# Reading an antibody interface with the bacterial major cold shock protein

The target, the bacterial major cold shock protein: MVQGTVKWFNTDKGFGFISQENGADVFAHFSEIKSNGFKSLEDGQKVQFDVEQGKRGLQAVNIIKIS

The starting antibody Fv, numbered sequentially along each chain: VH: EVQLVESGGGLVQPGGSLRLSCAASGFTFSLSYMNWVRQAPGKGLEWVGEILTNIVGATTHYAESVKGRFTISRDDSKNSLYLQMNSLKTEDTAVYYCARLRIYDPADYQGKITRIPWGQGTTVTVSS VL: DIVMTQTPLSLSVTPGQPASISCKSSQSLLDEFGFIDLNWVLQKPGQSPQRLIYEASNRLSGVPDRFSGSGSGTDFTLKISRVEAEDVGVYYCMQDYDLITFGQGTKLEIK

Every structure here, and every gain, loss or tie in binding, is computed rather than measured.

## Heavy-chain CDR3 and light-chain CDR1

What happens with heavy-chain P106L, given that this CDR3 proline rests on target Phe17 and Asp25? The mutant ranks about the same, so the starting design remains the incumbent, the best so far. Leucine keeps Phe17 but loses Asp25, while heavy-chain Tyr104 reaches target Gly57, perhaps an even trade.

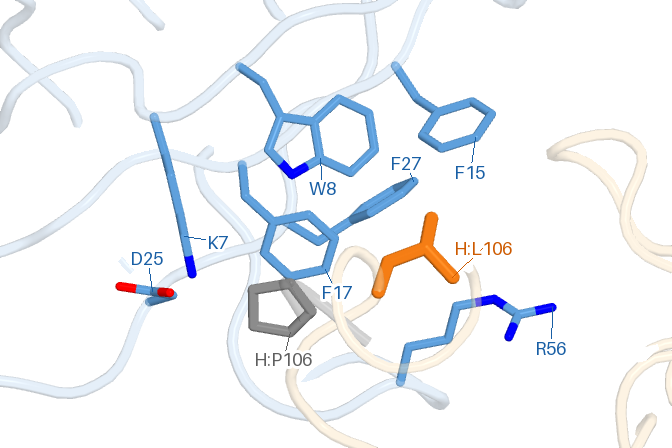
Heavy-chain P106L, with the old side chain gray, the new one orange, and target residues including Phe17 and Asp25 blue. Throughout, dashed lines are the polar contacts of just the one model drawn; the description keeps to bonds found in a majority of the models.

How do heavy-chain L31Y, Y104S and Y109A fare together? Leu31 grazes target Asp25, Tyr104 lies against target Phe15 and Arg56, and Tyr109 meets target Trp8. Computed binding holds level, and the incumbent stays. On the target, the new tyrosine reaches Gly23 and Ala24, serine hydrogen-bonds to the Arg56 backbone, and alanine touches Trp8 and Phe15. Heavy-chain Arg102 also bonds to the target's Lys55 backbone. These contacts may offset the loss of two rings.

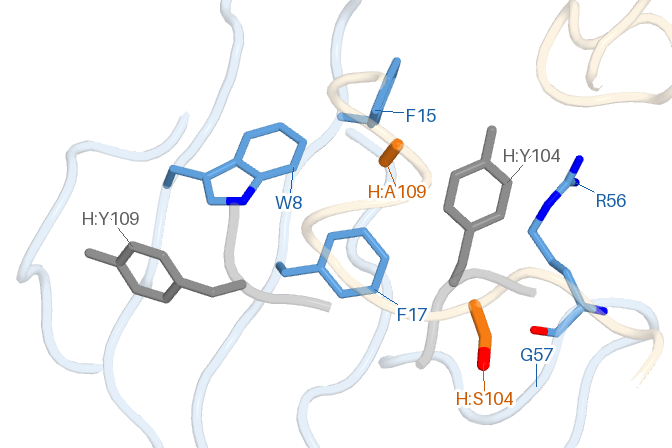
Heavy-chain Y104S and Y109A near target Trp8, Phe15 and Arg56, with the old binder overlaid on the new pose.

What about heavy-chain Y109S and G111I with light-chain F35E? On the target, the tyrosine contacts Trp8, the glycine brushes Lys13, and the phenylalanine sits among Phe15, Phe27 and Arg56. This combination is predicted to impair binding and is dropped. No reliable pose emerges, so its contacts are unknown, although a carboxylate seems a poor replacement for a ring among aromatics.

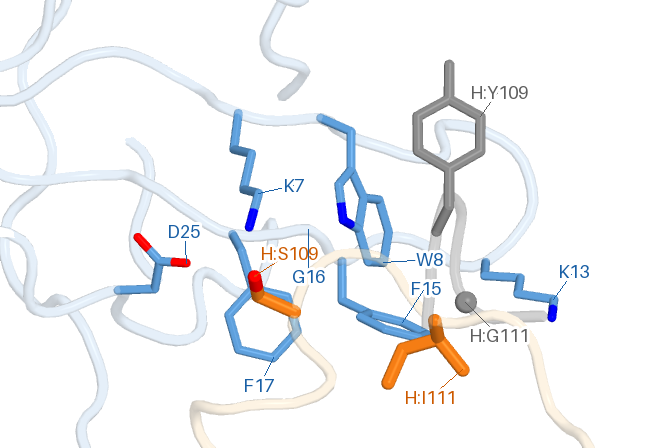
Heavy-chain Y109S and G111I near target Trp8 and Lys13, with the mutant overlaid on the earlier pose.

Where do heavy-chain D108W and Q110I plus light-chain F33V lead? Asp108 has no steady partner, Gln110 touches target Trp8, and Phe33 meets target Phe27 and His29. The mutant ranks worse and is set aside. Its placement is uncertain. Valine may be too short to do the ring's job, but the other substitutions could also be responsible.

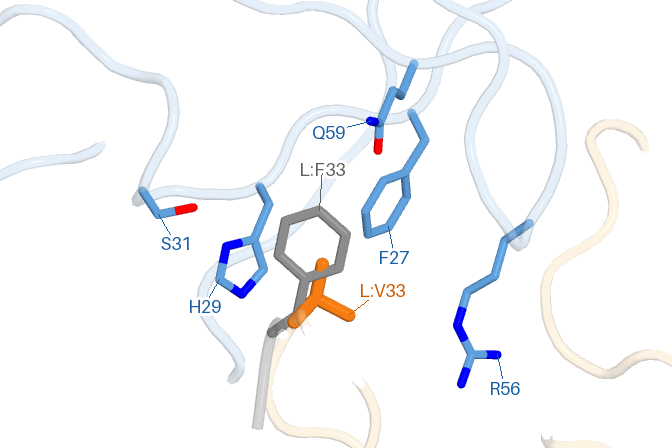
Light-chain F33V beside target Phe27 and His29.

What follows from heavy-chain Y104S with light-chain D31S and D37G? The tyrosine contacts target Phe15 and Arg56, and both aspartates form salt bridges with target Lys55 and Arg56. Computed binding goes down, leaving the incumbent in place. There is no trustworthy pose to inspect. Since Y104S appeared in an earlier tie, suspicion falls on the lost charges.

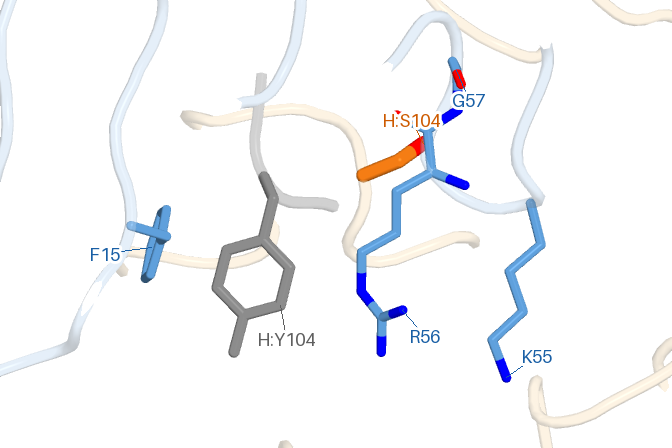
Heavy-chain Y104S near target Phe15 and Arg56, with the mutant overlaid on the earlier pose.

## Around the target's Gln53 to Leu58 segment

What would you expect from heavy-chain L52T, G57S and Y104W? Neither Leu52 nor Gly57, both in CDR2, steadily touches the target, while Tyr104 leans on target Phe15 and Arg56. The mutant ranks far better and becomes the incumbent.

Heavy-chain Thr52 now hydrogen-bonds to target Gln53, as do the backbones of heavy-chain Thr53, Val56 and Ser57. The tryptophan spreads over target Phe27, Arg56, Gly57 and Leu58 and bonds to the Leu58 backbone, while heavy-chain Arg102 bonds to the target's Lys55 backbone. A glutamine amide can both donate and accept hydrogen bonds, so polar surroundings probably suit it, and the larger ring offers more packing surface. No single substitution can claim the credit.

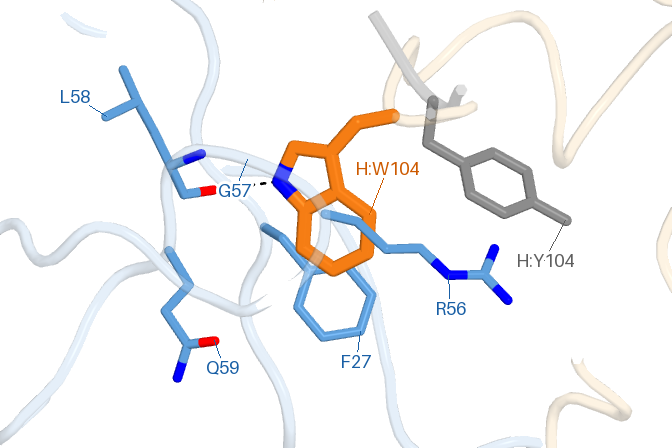
Heavy-chain Y104W near target Phe27, Arg56 and Leu58, with the old binder overlaid on the new pose.

How does heavy-chain Y33D compare? This CDR1 tyrosine lies along target Gly54 through Gly57, hydrogen-bonding to both glycine backbones. The mutant is predicted to bind worse, so tyrosine stays. Aspartate only skims target Gln53 and Gly57, and heavy-chain Thr52, Thr53 and Val56 lose bonds to Gln53. The ring probably both covers the target loop and steadies the neighboring network.

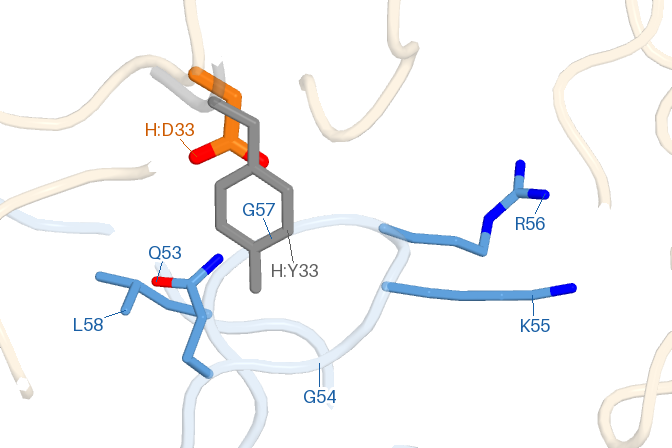
Heavy-chain Y33D beside target Gln53 through Leu58.

What comes of heavy-chain T53H with light-chain D37K and E55D? Thr53 hydrogen-bonds to target Gln53, Asp37 pairs with target Lys55 and Arg56, and Glu55 pairs with that same arginine. Computed binding goes down sharply, and the incumbent holds. The histidine and the shorter acid find no steady partner, while lysine puts positive charge near target Arg56. Heavy-chain Val56 loses its bond to target Gln53, and heavy-chain Trp104 loses its packing against target Phe27 and its bond to Leu58. Repulsion is a likely contributor, though it is not tested alone.

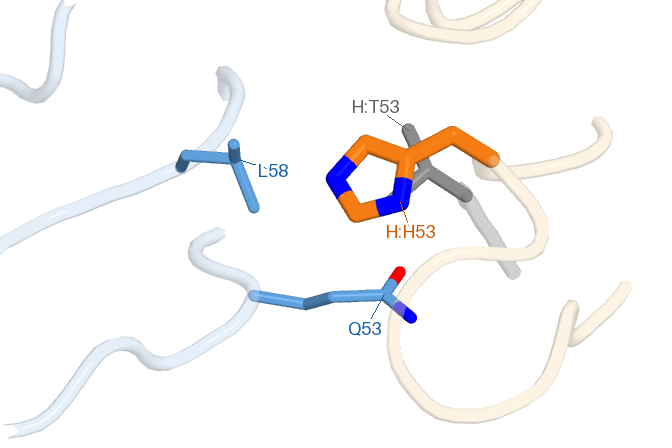
Heavy-chain T53H near target Gln53 and Leu58.

## The rim of the interface

What does heavy-chain L31D do, where a CDR1 leucine now touches target Ala24? It is predicted to improve binding, and the mutant takes over as incumbent. Aspartate touches the same alanine, so the contacts do not explain the gain.

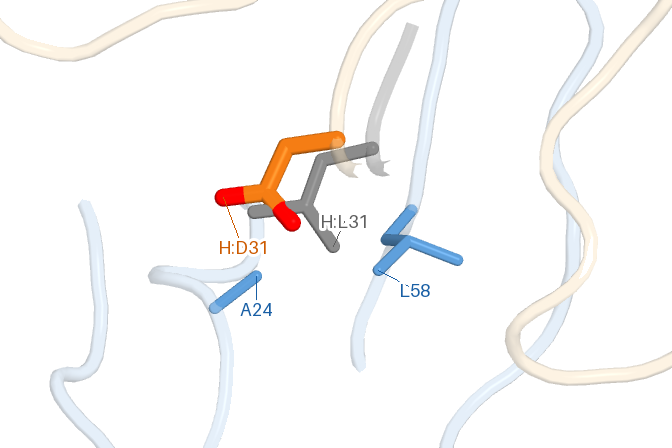
Heavy-chain L31D near target Ala24 and Leu58.

And heavy-chain A58S, at a CDR2 alanine that just reaches target Gln53? The ranking is essentially unchanged, and alanine is kept. Serine is equally peripheral, and heavy-chain Val56 stops packing against Gln53. The added hydroxyl apparently finds little to do.

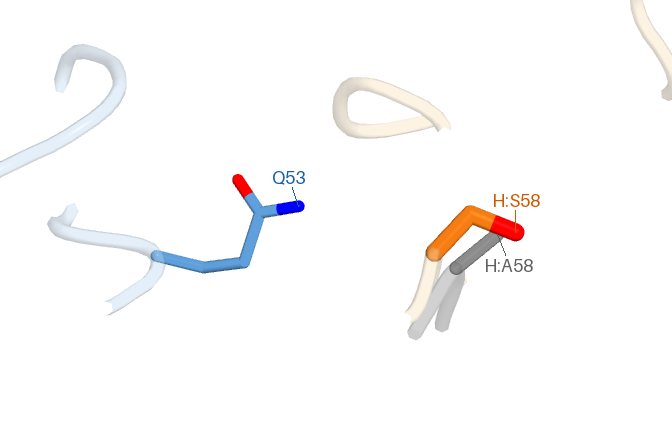
Heavy-chain A58S beside target Gln53.

How about light-chain Y97W, in CDR3, where the tyrosine's backbone hydrogen-bonds to target Lys55? Computed binding stays about level, so the incumbent remains. Tryptophan only grazes the lysine, and heavy-chain Asp31 leaves target Ala24, suggesting that neither lost contact is decisive.

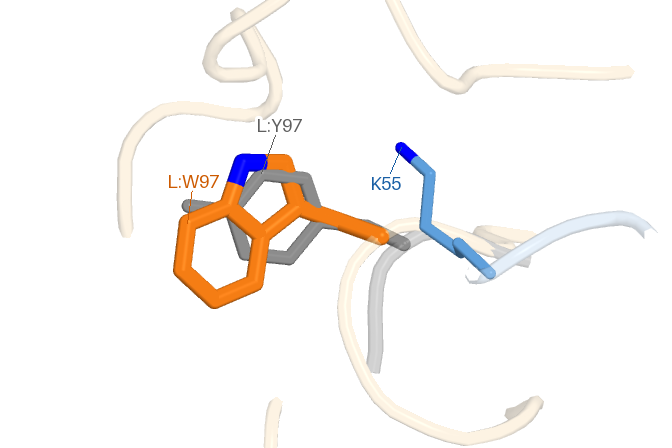
Light-chain Y97W beside target Lys55.

## The aromatic face, the basic loop and their surroundings

What does an added hydroxyl do in light-chain F35Y? The phenylalanine nestles against target Phe15, Phe27 and Arg56. This mutant ranks worse and is discarded. Tyrosine makes only glancing contact with target Lys13, Phe15, His29 and Arg56. The site may lack room or a partner for the hydroxyl, consistent with the earlier decline in the mutant containing F35E.

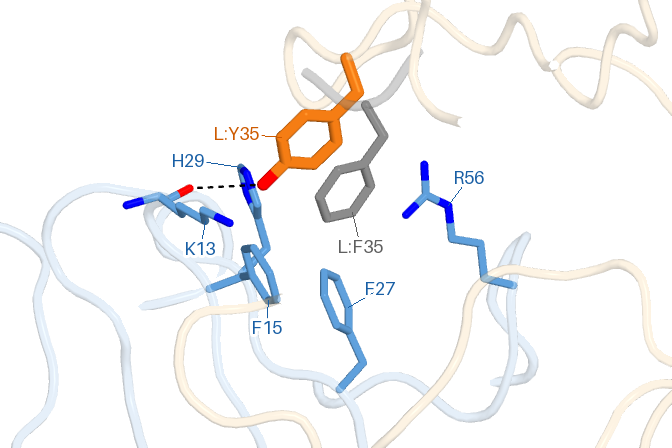
Light-chain F35Y among target Phe15, Phe27 and Arg56.

Where does heavy-chain E50T with light-chain D37G and E55D land? Glu50 scarcely reaches target Lys55, Asp37 bridges to target Lys55 and Arg56, and Glu55 bridges to Arg56. The set is predicted to impair binding and is not kept. Threonine and the shortened acid have no steady contact, and glycine merely brushes the arginine. Heavy-chain Ile103 gains contact with target Arg56, but heavy-chain Arg102 and light-chain Asp31 lose their links to target Lys55. Lost charge pairing is again the likely cause.

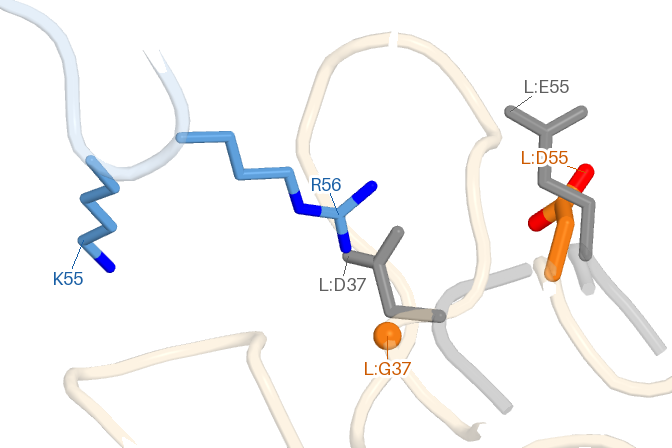
Light-chain D37G and E55D near target Lys55 and Arg56.

What should we expect of heavy-chain D108L, at a CDR3 aspartate with no steady target contact? Computed binding goes up, making this mutant the incumbent. Leucine has no steady partner either, but heavy-chain Trp104 adds contact with target Gly54 and Lys55, and light-chain Phe33 with target Gln59. The effect seems indirect, perhaps through loop shape. It may not extend to every hydrophobic residue, since tryptophan here was part of a lower-ranking mutant.

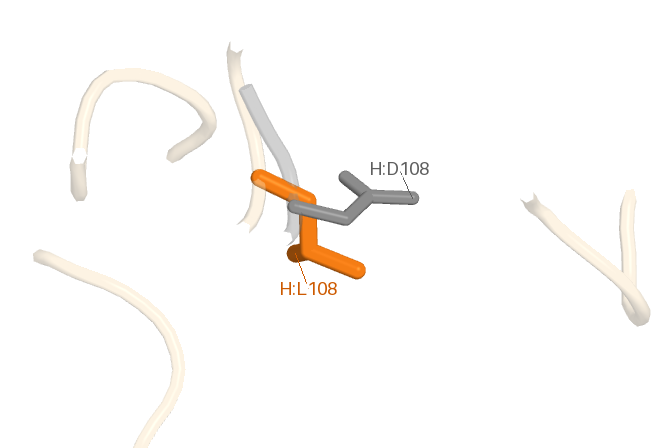
Heavy-chain D108L, with no target residue close enough to draw.

How do heavy-chain T52E and Y109N combine with light-chain F33L? On the target, the threonine touches and hydrogen-bonds to Gln53. The tyrosine covers Trp8, Phe15 and Phe17 and bonds to Arg56, while the phenylalanine meets Phe27, His29, Lys55 and Gln59. The mutant is predicted to bind far worse, and the incumbent stands.

Glutamate still bonds to target Gln53, but asparagine has no steady contact and leucine retains only target His29. Heavy-chain Tyr33 and Val56 lose hydrogen bonds, though heavy-chain Ser57 gains one and light-chain Asp31 gains a salt bridge. Reduced aromatic packing plausibly matters, but these effects cannot be separated.

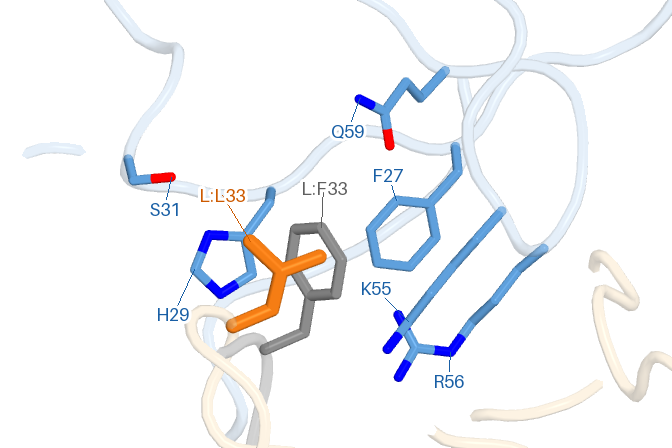
Light-chain F33L near target Phe27, His29, Lys55 and Gln59.

## The interface as a whole

The best design carries heavy-chain L31D, L52T, G57S, Y104W and D108L, and ranks far better than the start, with a confidently predicted interface.

Its sequence: VH: EVQLVESGGGLVQPGGSLRLSCAASGFTFSDSYMNWVRQAPGKGLEWVGEITTNIVSATTHYAESVKGRFTISRDDSKNSLYLQMNSLKTEDTAVYYCARLRIWDPALYQGKITRIPWGQGTTVTVSS VL: DIVMTQTPLSLSVTPGQPASISCKSSQSLLDEFGFIDLNWVLQKPGQSPQRLIYEASNRLSGVPDRFSGSGSGTDFTLKISRVEAEDVGVYYCMQDYDLITFGQGTKLEIK

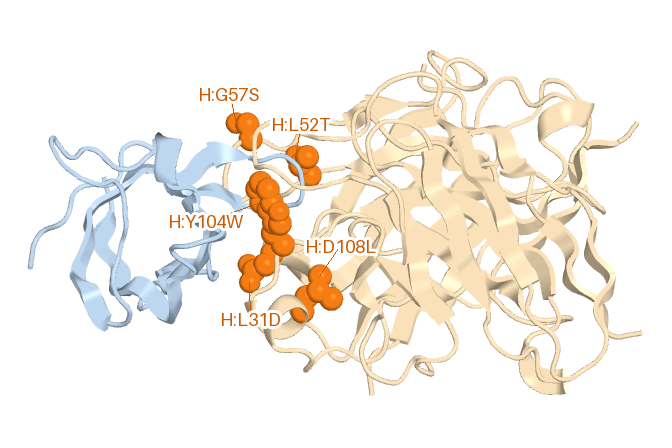
The final complex, with the target pale blue, the binder pale orange, and side chains that differ from the start as orange spheres.

So what does this target want? The predictions favor rings against its exposed aromatics and adjoining loop: heavy-chain Tyr33 and Trp104, and light-chain Phe33 and Phe35. Heavy-chain Tyr109 joins them, although alanine is tolerated there in one combination. They also favor acids around target Lys55 and Arg56, with light-chain Asp37 pairing with both and light-chain Glu55 and Asp96 with the arginine. Target Gln53 is served by the small polar heavy-chain Thr52 and Thr53 and the nearby backbone. Heavy-chain Asp31 and Leu108 are each favored, for less clear reasons.

The clearest substitutions to avoid are heavy-chain Y33D and light-chain F35Y, each predicted to impair binding alone. The combined mutants also caution against shrinking light-chain Phe33, enlarging heavy-chain Thr52 or Thr53, and removing, shortening or reversing the charge of the light-chain acids that face the target's basic loop.